The target is a MazF-family toxin from an Enterococcus toxin-antitoxin system.

Target sequence: MDKPKEFPKQGDIITINFNPSAGREIQKRRPALVVSTDNYNLVTGLVAVCPITSTKKEHFIPLNENHQIKGYVNALQVKTLDYKARHWKKIEKATLSELGQVAQTINMIFSFDTLLGE

Starting minibinder sequence: SRRERREREEREILAAVREFLRRLASGRSSFAENFRRFREALRRLYRRAGPELRRMLRIFHAQMVIQAANPESRRVLTEESMERIIRFAALEAQ

Structure prediction before any mutation:
């Protein structure tokens, strides 16, 4: 009865529109790594991503040279986007090692268990 | 029933969400000040909450912090999307 919906999956390297323009023109799509879980993405219609940039900086995770998308994953700037309202496309998958290093950096930045005082 | 309790607990979080969005729409205070008040409302609810609501609040609050940290992510802070995040948190807290 229910059709499978196309949605970004954890570990996908996608291109997605970060900056919705005021007009109807095609907005610039930029590469990003999907870090939110498949269940989160499906249930919420949202996706958490880390931008991929050509600029090397401390704590950025380099992508394997064999990838179609080149650059560094900026795990310091997780962004949550409504993928249903934005044009996006899956390009490839990150390696488990790349996803793991990104996840470790995100975990180090946020101390979720202490934020509510417990 | 467990379903009725969960629906009540989701409504309590949603009430805090609606107040946050109302304050943002008023334009009287900065995003940072309104978000601080929102987090304080969640803390007050947390202090009086039972175990299941506390689990829901931890999950929901973490998502709000992530979304608030980046200005582009703040665009998804609508009542519709925040309701879906509450529902996700309720499912994960079971």
């Amino acid at each position: 009865m229910d059709k499978p919906k196309e949605f970004p999956k954890q570990g996908d390297i996608i291109t997605i529109n970060f900056n919705p323009s005021a007009g109807r023109e095609i907005q610039k799509r930029r590469p990003a790594l999907v870090v939110s879980t498949d269940n989160y993405n499906l249930v919420t219609g949202l996706v958490a991503v880390c931008p991929i940039t050509s600029t090397k900086k401390e704590h950025f995770i380099p992508l394997n040279e064999n990838h179609q998308i080149k650059g560094y994953v900026n795990a310091l700037q997780v962004k949550t986007l409504d993928y249903k309202a934005r044009h996006w496309k899956k390009i490839e998958k990150a390696t488990l090692s790349e996803l793991g290093q990104v996840a470790q950096t995100i975990n180090m930045i946020f101390s979720f268990d202490t934020l509510l005082g417990e | 029933s467990r379903r009725e309790r969960r629906e009540r607990e989701e409504r309590e979080i949603l009430a805090a969400v609606r107040e946050f969005l109302r304050r943002l729409a008023s334009g009287r205070s900065s995003f940072a000040e309104n978000f601080r008040r929102f987090r304080e409302a969640l803390r007050r609810l947390y202090r009086r909450a039972g175990p299941e609501l506390r689990r829901m609040l931890r999950i929901f609050h973490a998502q709000m912090v992530i979304q608030a940290a980046n200005p582009e992510s703040r665009r998804v802070l609508t009542e519709e999307s925040m309701e879906r995040i509450i529902r996700f948190a309720a499912l994960e807290a079971q």

All structures and changes in binding described here are computer predictions, not laboratory measurements.

## Variant 1: position 76

With histidine in place of Val76, in the binder's fourth helix, predicted affinity is about the same. Valine packs against the target's Leu46, Thr80 and Leu81. Histidine keeps these neighbors, reaches Asp82 and hydrogen bonds to the Thr80 backbone. Elsewhere, however, binder Arg39 loses a hydrogen bond and Ile66 and Ile85 lose some packing, which may cancel the gain. Valine stays.

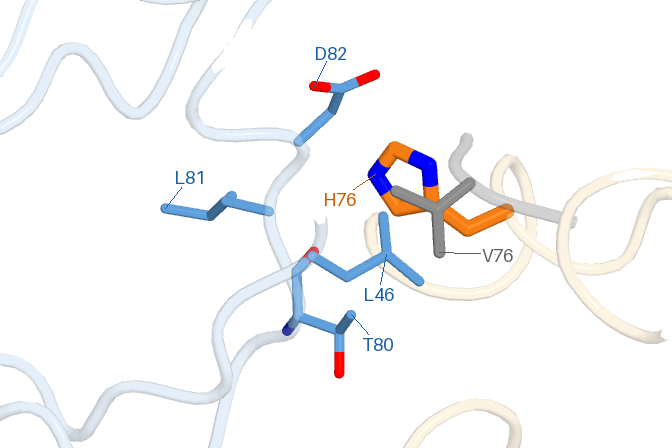
Histidine (orange) in place of Val76 (gray), with the target's Leu46, Thr80, Leu81 and Asp82 in blue. Here and below, any dashes link polar atoms that lie close in one sampled model; some don't hold up in repeat predictions, and the text doesn't count them.

## Variant 2: position 88

Methionine in place of Phe88, in the fifth helix, is computed to be unfavorable. The phenyl ring rests on the target's Tyr40 and Thr44, and a flexible methionine probably covers that surface less well. This is an inference, since the variant cannot be placed reliably on the target. Phe88 is kept.

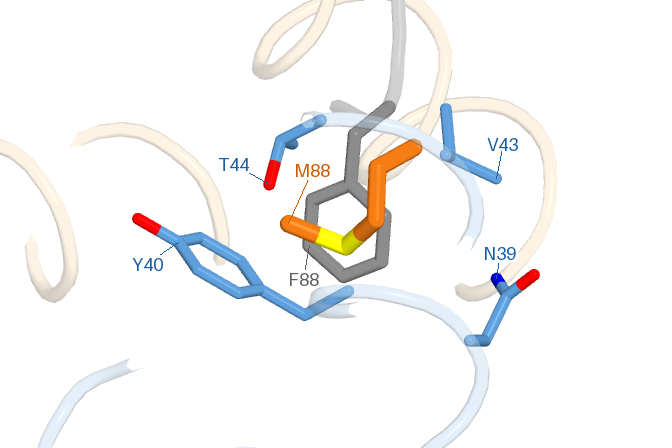
Methionine in place of Phe88, beside target Asn39, Tyr40, Val43 and Thr44.

## Variant 3: positions 72 and 84

Predicted affinity falls with valine in place of both Glu72 and Arg84. Glu72, in the fourth helix, forms a salt bridge with the target's Lys79. Arg84, in the fifth, packs on target Thr44 and hydrogen bonds to its backbone, though it lies near the like-charged Lys84. Valine's side chain can make neither polar interaction, but the modelled complex is uncertain and either substitution could be responsible. Both are dropped.

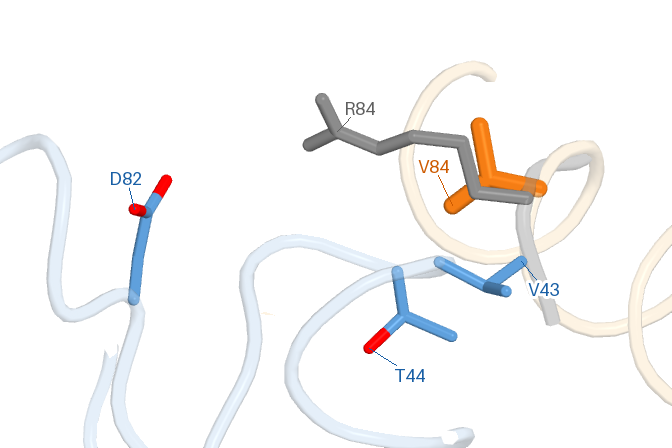
Valine in place of Arg84, near target Val43, Thr44 and Asp82.

## Variant 4: position 92

Aspartate in place of Glu92, near the end of the fifth helix, is expected to reduce affinity. Glutamate hydrogen bonds to the target's Asn39. Aspartate has the same charge but is a methylene shorter and less suited to a helix, so it may not reach. No dependable binding geometry emerges to confirm this, and glutamate stays.

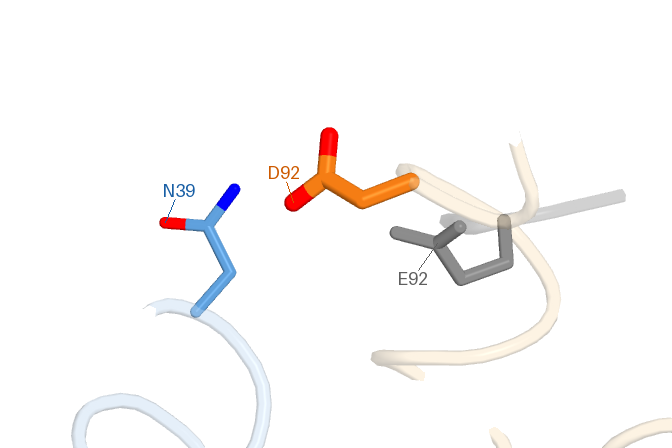
Aspartate in place of Glu92, next to target Asn39.

## Variant 5: position 57

With valine in place of Leu57, in the third helix, predicted affinity is higher. Both side chains only graze the target's Leu116, so the local contacts do not explain the result. A hydrogen bond appears farther away, between binder Asn70 and the backbone of target Val78, perhaps because the binder settles a little differently. This becomes the best design so far.

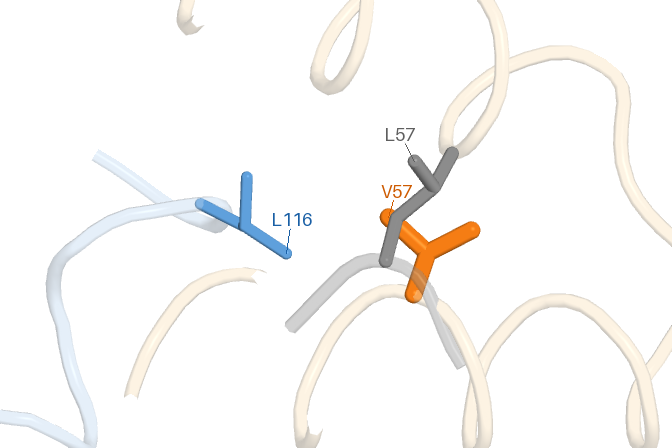
Valine in place of Leu57, with target Leu116.

## Variant 6: position 66

Predicted affinity falls sharply with alanine in place of Ile66. This third-helix isoleucine packs against the target's Phe112, and in the starting design it also meets Val78 and Phe110. Cutting it to a methyl group likely leaves a gap against this hydrophobic patch, although the variant's position on the target is unresolved. Ile66 is retained.

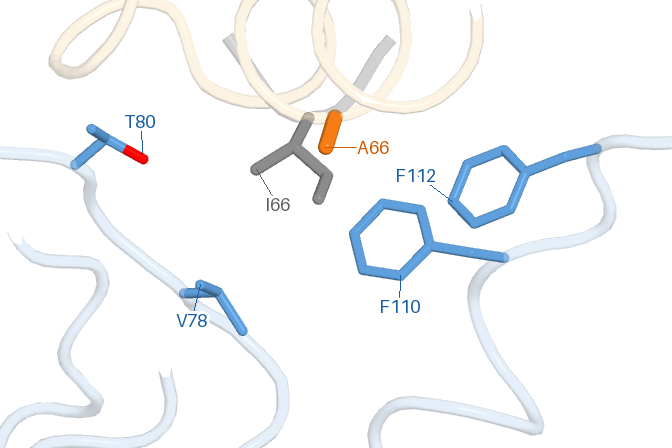
Alanine in place of Ile66, with target Val78, Thr80, Phe110 and Phe112.

## Variant 7: position 43

Tryptophan in place of Arg43, in the second helix, is computed to be unfavorable. Arginine makes only light contact with the target's Leu115 and Leu116. A large aromatic ring might seem a good partner for leucines, yet the prediction yields no trustworthy complex. The rigid ring may fit poorly where arginine can bend aside. Arg43 stays.

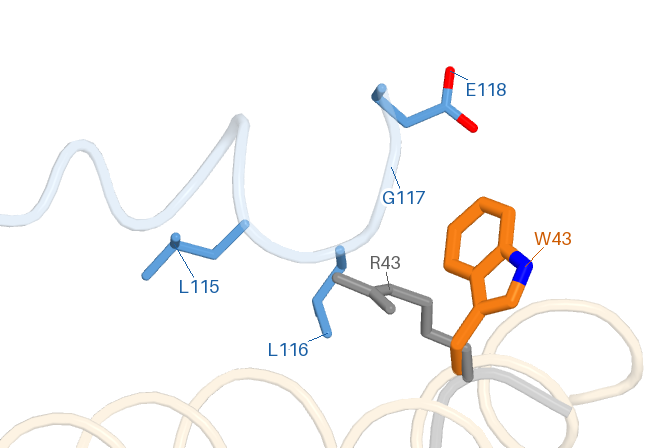
Tryptophan in place of Arg43, near target Leu115, Leu116, Gly117 and Glu118.

## Variant 8: positions 62 and 84

With serine in place of Ala62 and tyrosine in place of Arg84, predicted affinity is much lower. Ala62, in the third helix, packs on the target's Phe112, and Arg84 on Thr44. Serine brings a hydroxyl to a nonpolar contact, while tyrosine trades a flexible chain for a bulky ring. Without a well-defined complex, the two effects cannot be separated. Neither substitution is kept.

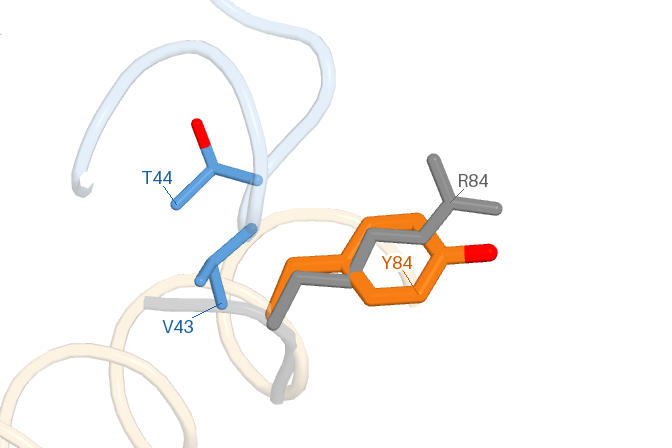
Tyrosine in place of Arg84, beside target Val43 and Thr44.

## Variant 9: positions 73 and 92

Methionine in place of Ser73, together with valine in place of Glu92, is expected to reduce affinity greatly. Ser73, in the fourth helix, sits against the target's Thr80 and hydrogen bonds to its backbone, while Glu92 bonds to Asn39. Neither new side chain can donate or accept these bonds well, and methionine needs more room. Either change may matter, and how the variant would dock is unclear. The pair is discarded.

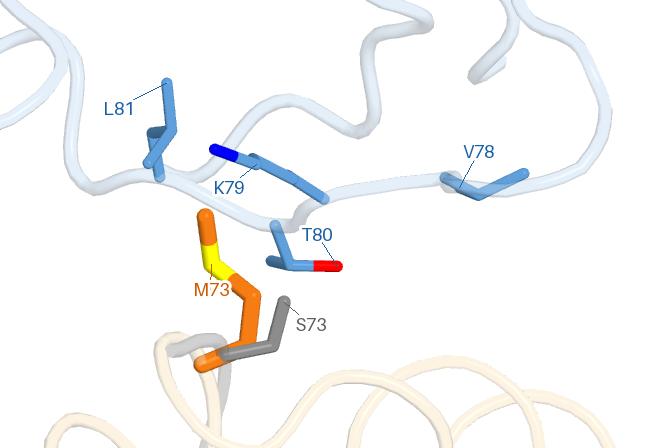
Methionine in place of Ser73, with the variant laid onto the earlier design's pose beside target Val78, Lys79, Thr80 and Leu81.

## Variant 10: position 70

With aspartate in place of Asn70, in the loop between the third and fourth helices, predicted affinity rises substantially. Asparagine's hydrogen bond to the backbone of target Val78 gives way to a salt bridge with Lys79. The side chains are nearly the same shape, so the gain probably comes from adding negative charge beside a lysine that already pairs with binder Glu72. Asp70 joins Val57 in the best design so far.

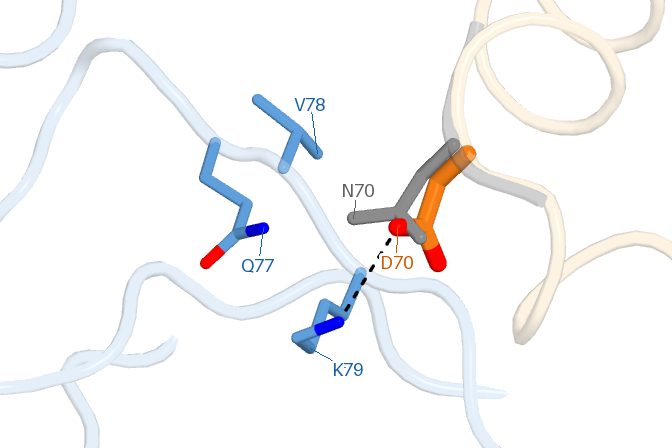
Aspartate in place of Asn70, with target Gln77, Val78 and Lys79.

## Variant 11: positions 62 and 72

Leucine in place of Ala62, combined with proline in place of Glu72, is computed to be strongly unfavorable. Leucine loses alanine's contact with target Phe112 and only brushes Phe110. Proline gives up the Lys79 salt bridge and makes no lasting contact. Binder Val65 also comes away from Phe110 and Leu115, and Ile66 from Phe112. The hydrophobic interface appears to loosen, though either substitution could be the cause. Both are set aside.

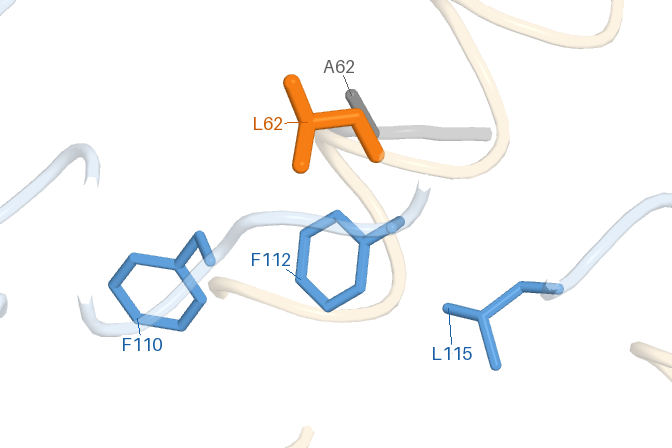
Leucine in place of Ala62, near target Phe110, Phe112 and Leu115.

## Variant 12: positions 62 and 63

Lysine in place of Ala62 and histidine in place of Gln63, both in the third helix, are together expected to enhance affinity. Lysine keeps the contact with target Phe112, plausibly through its hydrocarbon stem, and histidine packs on Tyr40 as glutamine did. Binder Arg39 gains packing on Leu115, and Val65 on Phe112. A snugger overall fit may explain the gain, which cannot be assigned to either substitution alone. Both are carried forward.

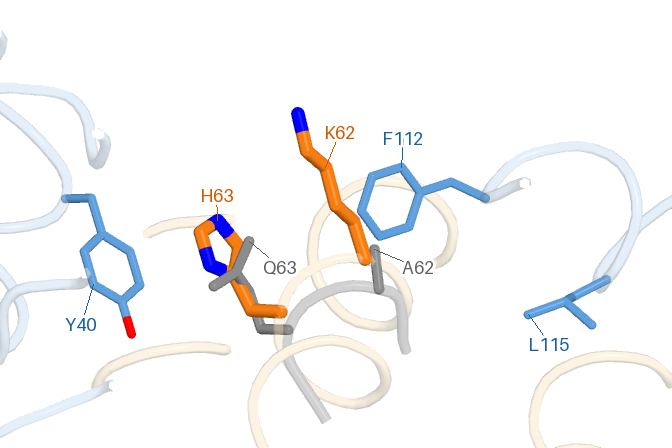
Lysine in place of Ala62 and histidine in place of Gln63, with target Tyr40, Phe112 and Leu115.

## Variant 13: position 63

With alanine in place of the new His63, predicted affinity is essentially unchanged. The contact with target Tyr40 disappears, while binder Leu91 picks up packing on Val43. The histidine ring therefore seems dispensable, or its loss is easily offset. The best design so far keeps His63.

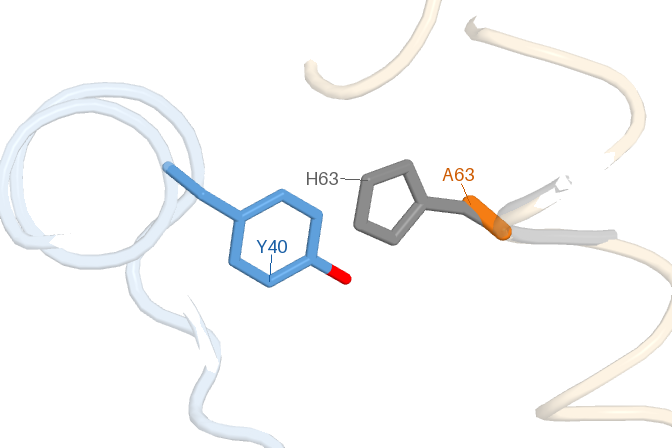
Alanine in place of His63, beside target Tyr40.

## Variant 14: position 75

Glutamine in place of Arg75, in the fourth helix, is computed to be neutral. Arginine packs on the target's Pro20 but sits close to the positive Arg86. Glutamine removes the like-charge pairing and just skims Arg86, but it also gives up Pro20, so the effects may balance. Arg75 stays.

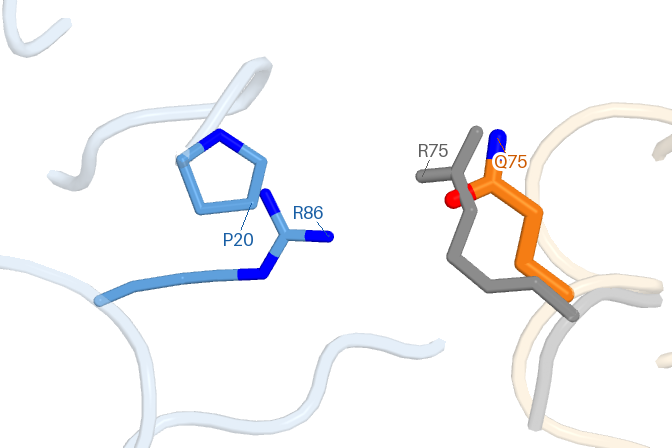
Glutamine in place of Arg75, with target Pro20 and Arg86.

## Variant 15: position 73

Predicted affinity is far lower with histidine in place of Ser73. Serine fits against target Thr80 and bonds to its backbone, whereas the histidine variant finds no convincing placement. Histidine can hydrogen bond too, so size or geometry is the likelier problem, which also fits the earlier variant containing methionine here. Serine is kept.

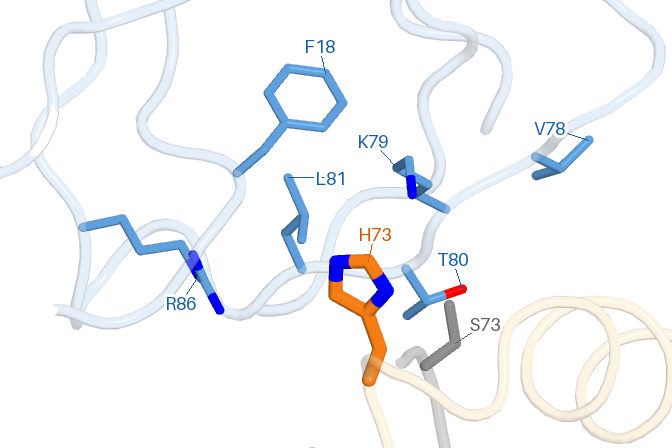
Histidine in place of Ser73, with target residues including Val78, Lys79, Thr80 and Leu81.

## Variant 16: position 75

Glutamate in place of Arg75 leaves predicted affinity about level. The like-charge pairing with target Arg86 becomes a salt bridge, and binder Leu91 gains contact with Val43, but the Pro20 packing is lost. Positive, neutral and negative side chains all fare similarly here, perhaps because water weakens charge interactions at this spot. Arginine is retained.

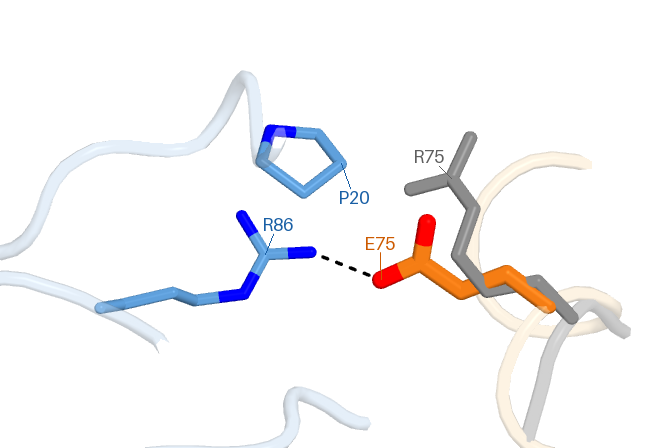
Glutamate in place of Arg75, with target Pro20 and Arg86.

## Variant 17: position 58

With lysine in place of Arg58, in the third helix, predicted affinity hardly moves. Both pack on the target's Leu116, suggesting that a long hydrocarbon stem serves this contact whichever basic group ends it. Arg58 stays.

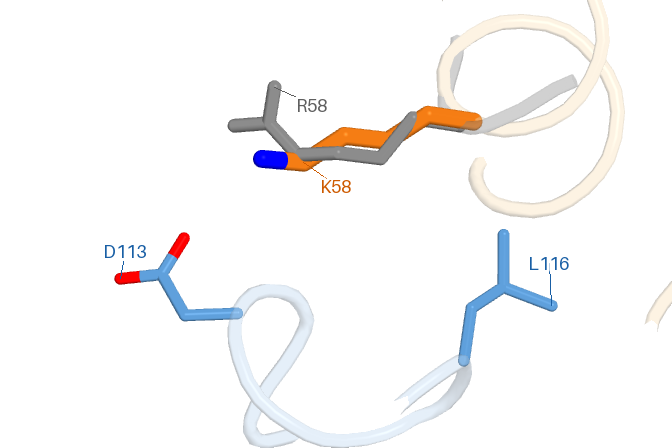
Lysine in place of Arg58, near target Asp113 and Leu116.

## What the target wants

The best design overall is variant 12, which carries Val57, Lys62, His63 and Asp70. Its predicted affinity is much higher than the starting design's, and its interface is modelled with confidence.

Final sequence: SRRERREREEREILAAVREFLRRLASGRSSFAENFRRFREALRRLYRRAGPELRRMVRIFHKHMVIQAADPESRRVLTEESMERIIRFAALEAQ

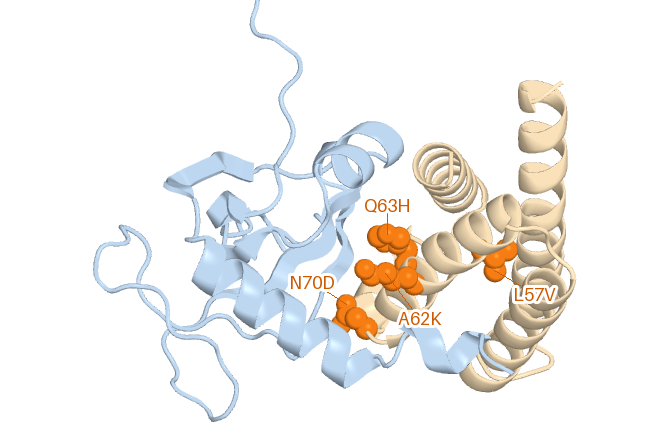
The final complex, with the target pale blue, the binder pale orange and the side chains that differ from the start as orange spheres.

The predictions favor close packing on the target's hydrophobic Phe110, Phe112, Leu115 and Leu116, mostly from the binder's third helix. Position 66 needs nonpolar bulk such as isoleucine, supported by His61, Val65 and Ala69. Position 62 accommodates lysine, at least in the combinations tried, and valine is preferred to leucine at 57 for reasons that remain unclear.

Along the target strand carrying Lys79 and Thr80, the predictions favor negative charge facing the lysine, most clearly from Asp70, with Glu72 alongside. Position 73 suits a small hydrogen-bonding serine next to the Thr80 backbone. Near target Tyr40, phenylalanine is preferred at 88, and glutamate at 92 does better than aspartate, although its bond to Asn39 is not evident in the final model. Positions 58, 63, 75 and 76 tolerate the alternatives tried without a predicted gain.

The changes to avoid, by these predictions, are shrinking Ile66, enlarging Ser73, shortening Glu92, and putting methionine at 88 or tryptophan at 43. Replacing Glu72 or Arg84, or using serine or leucine at 62, is also suspect, though these appear only in paired substitutions.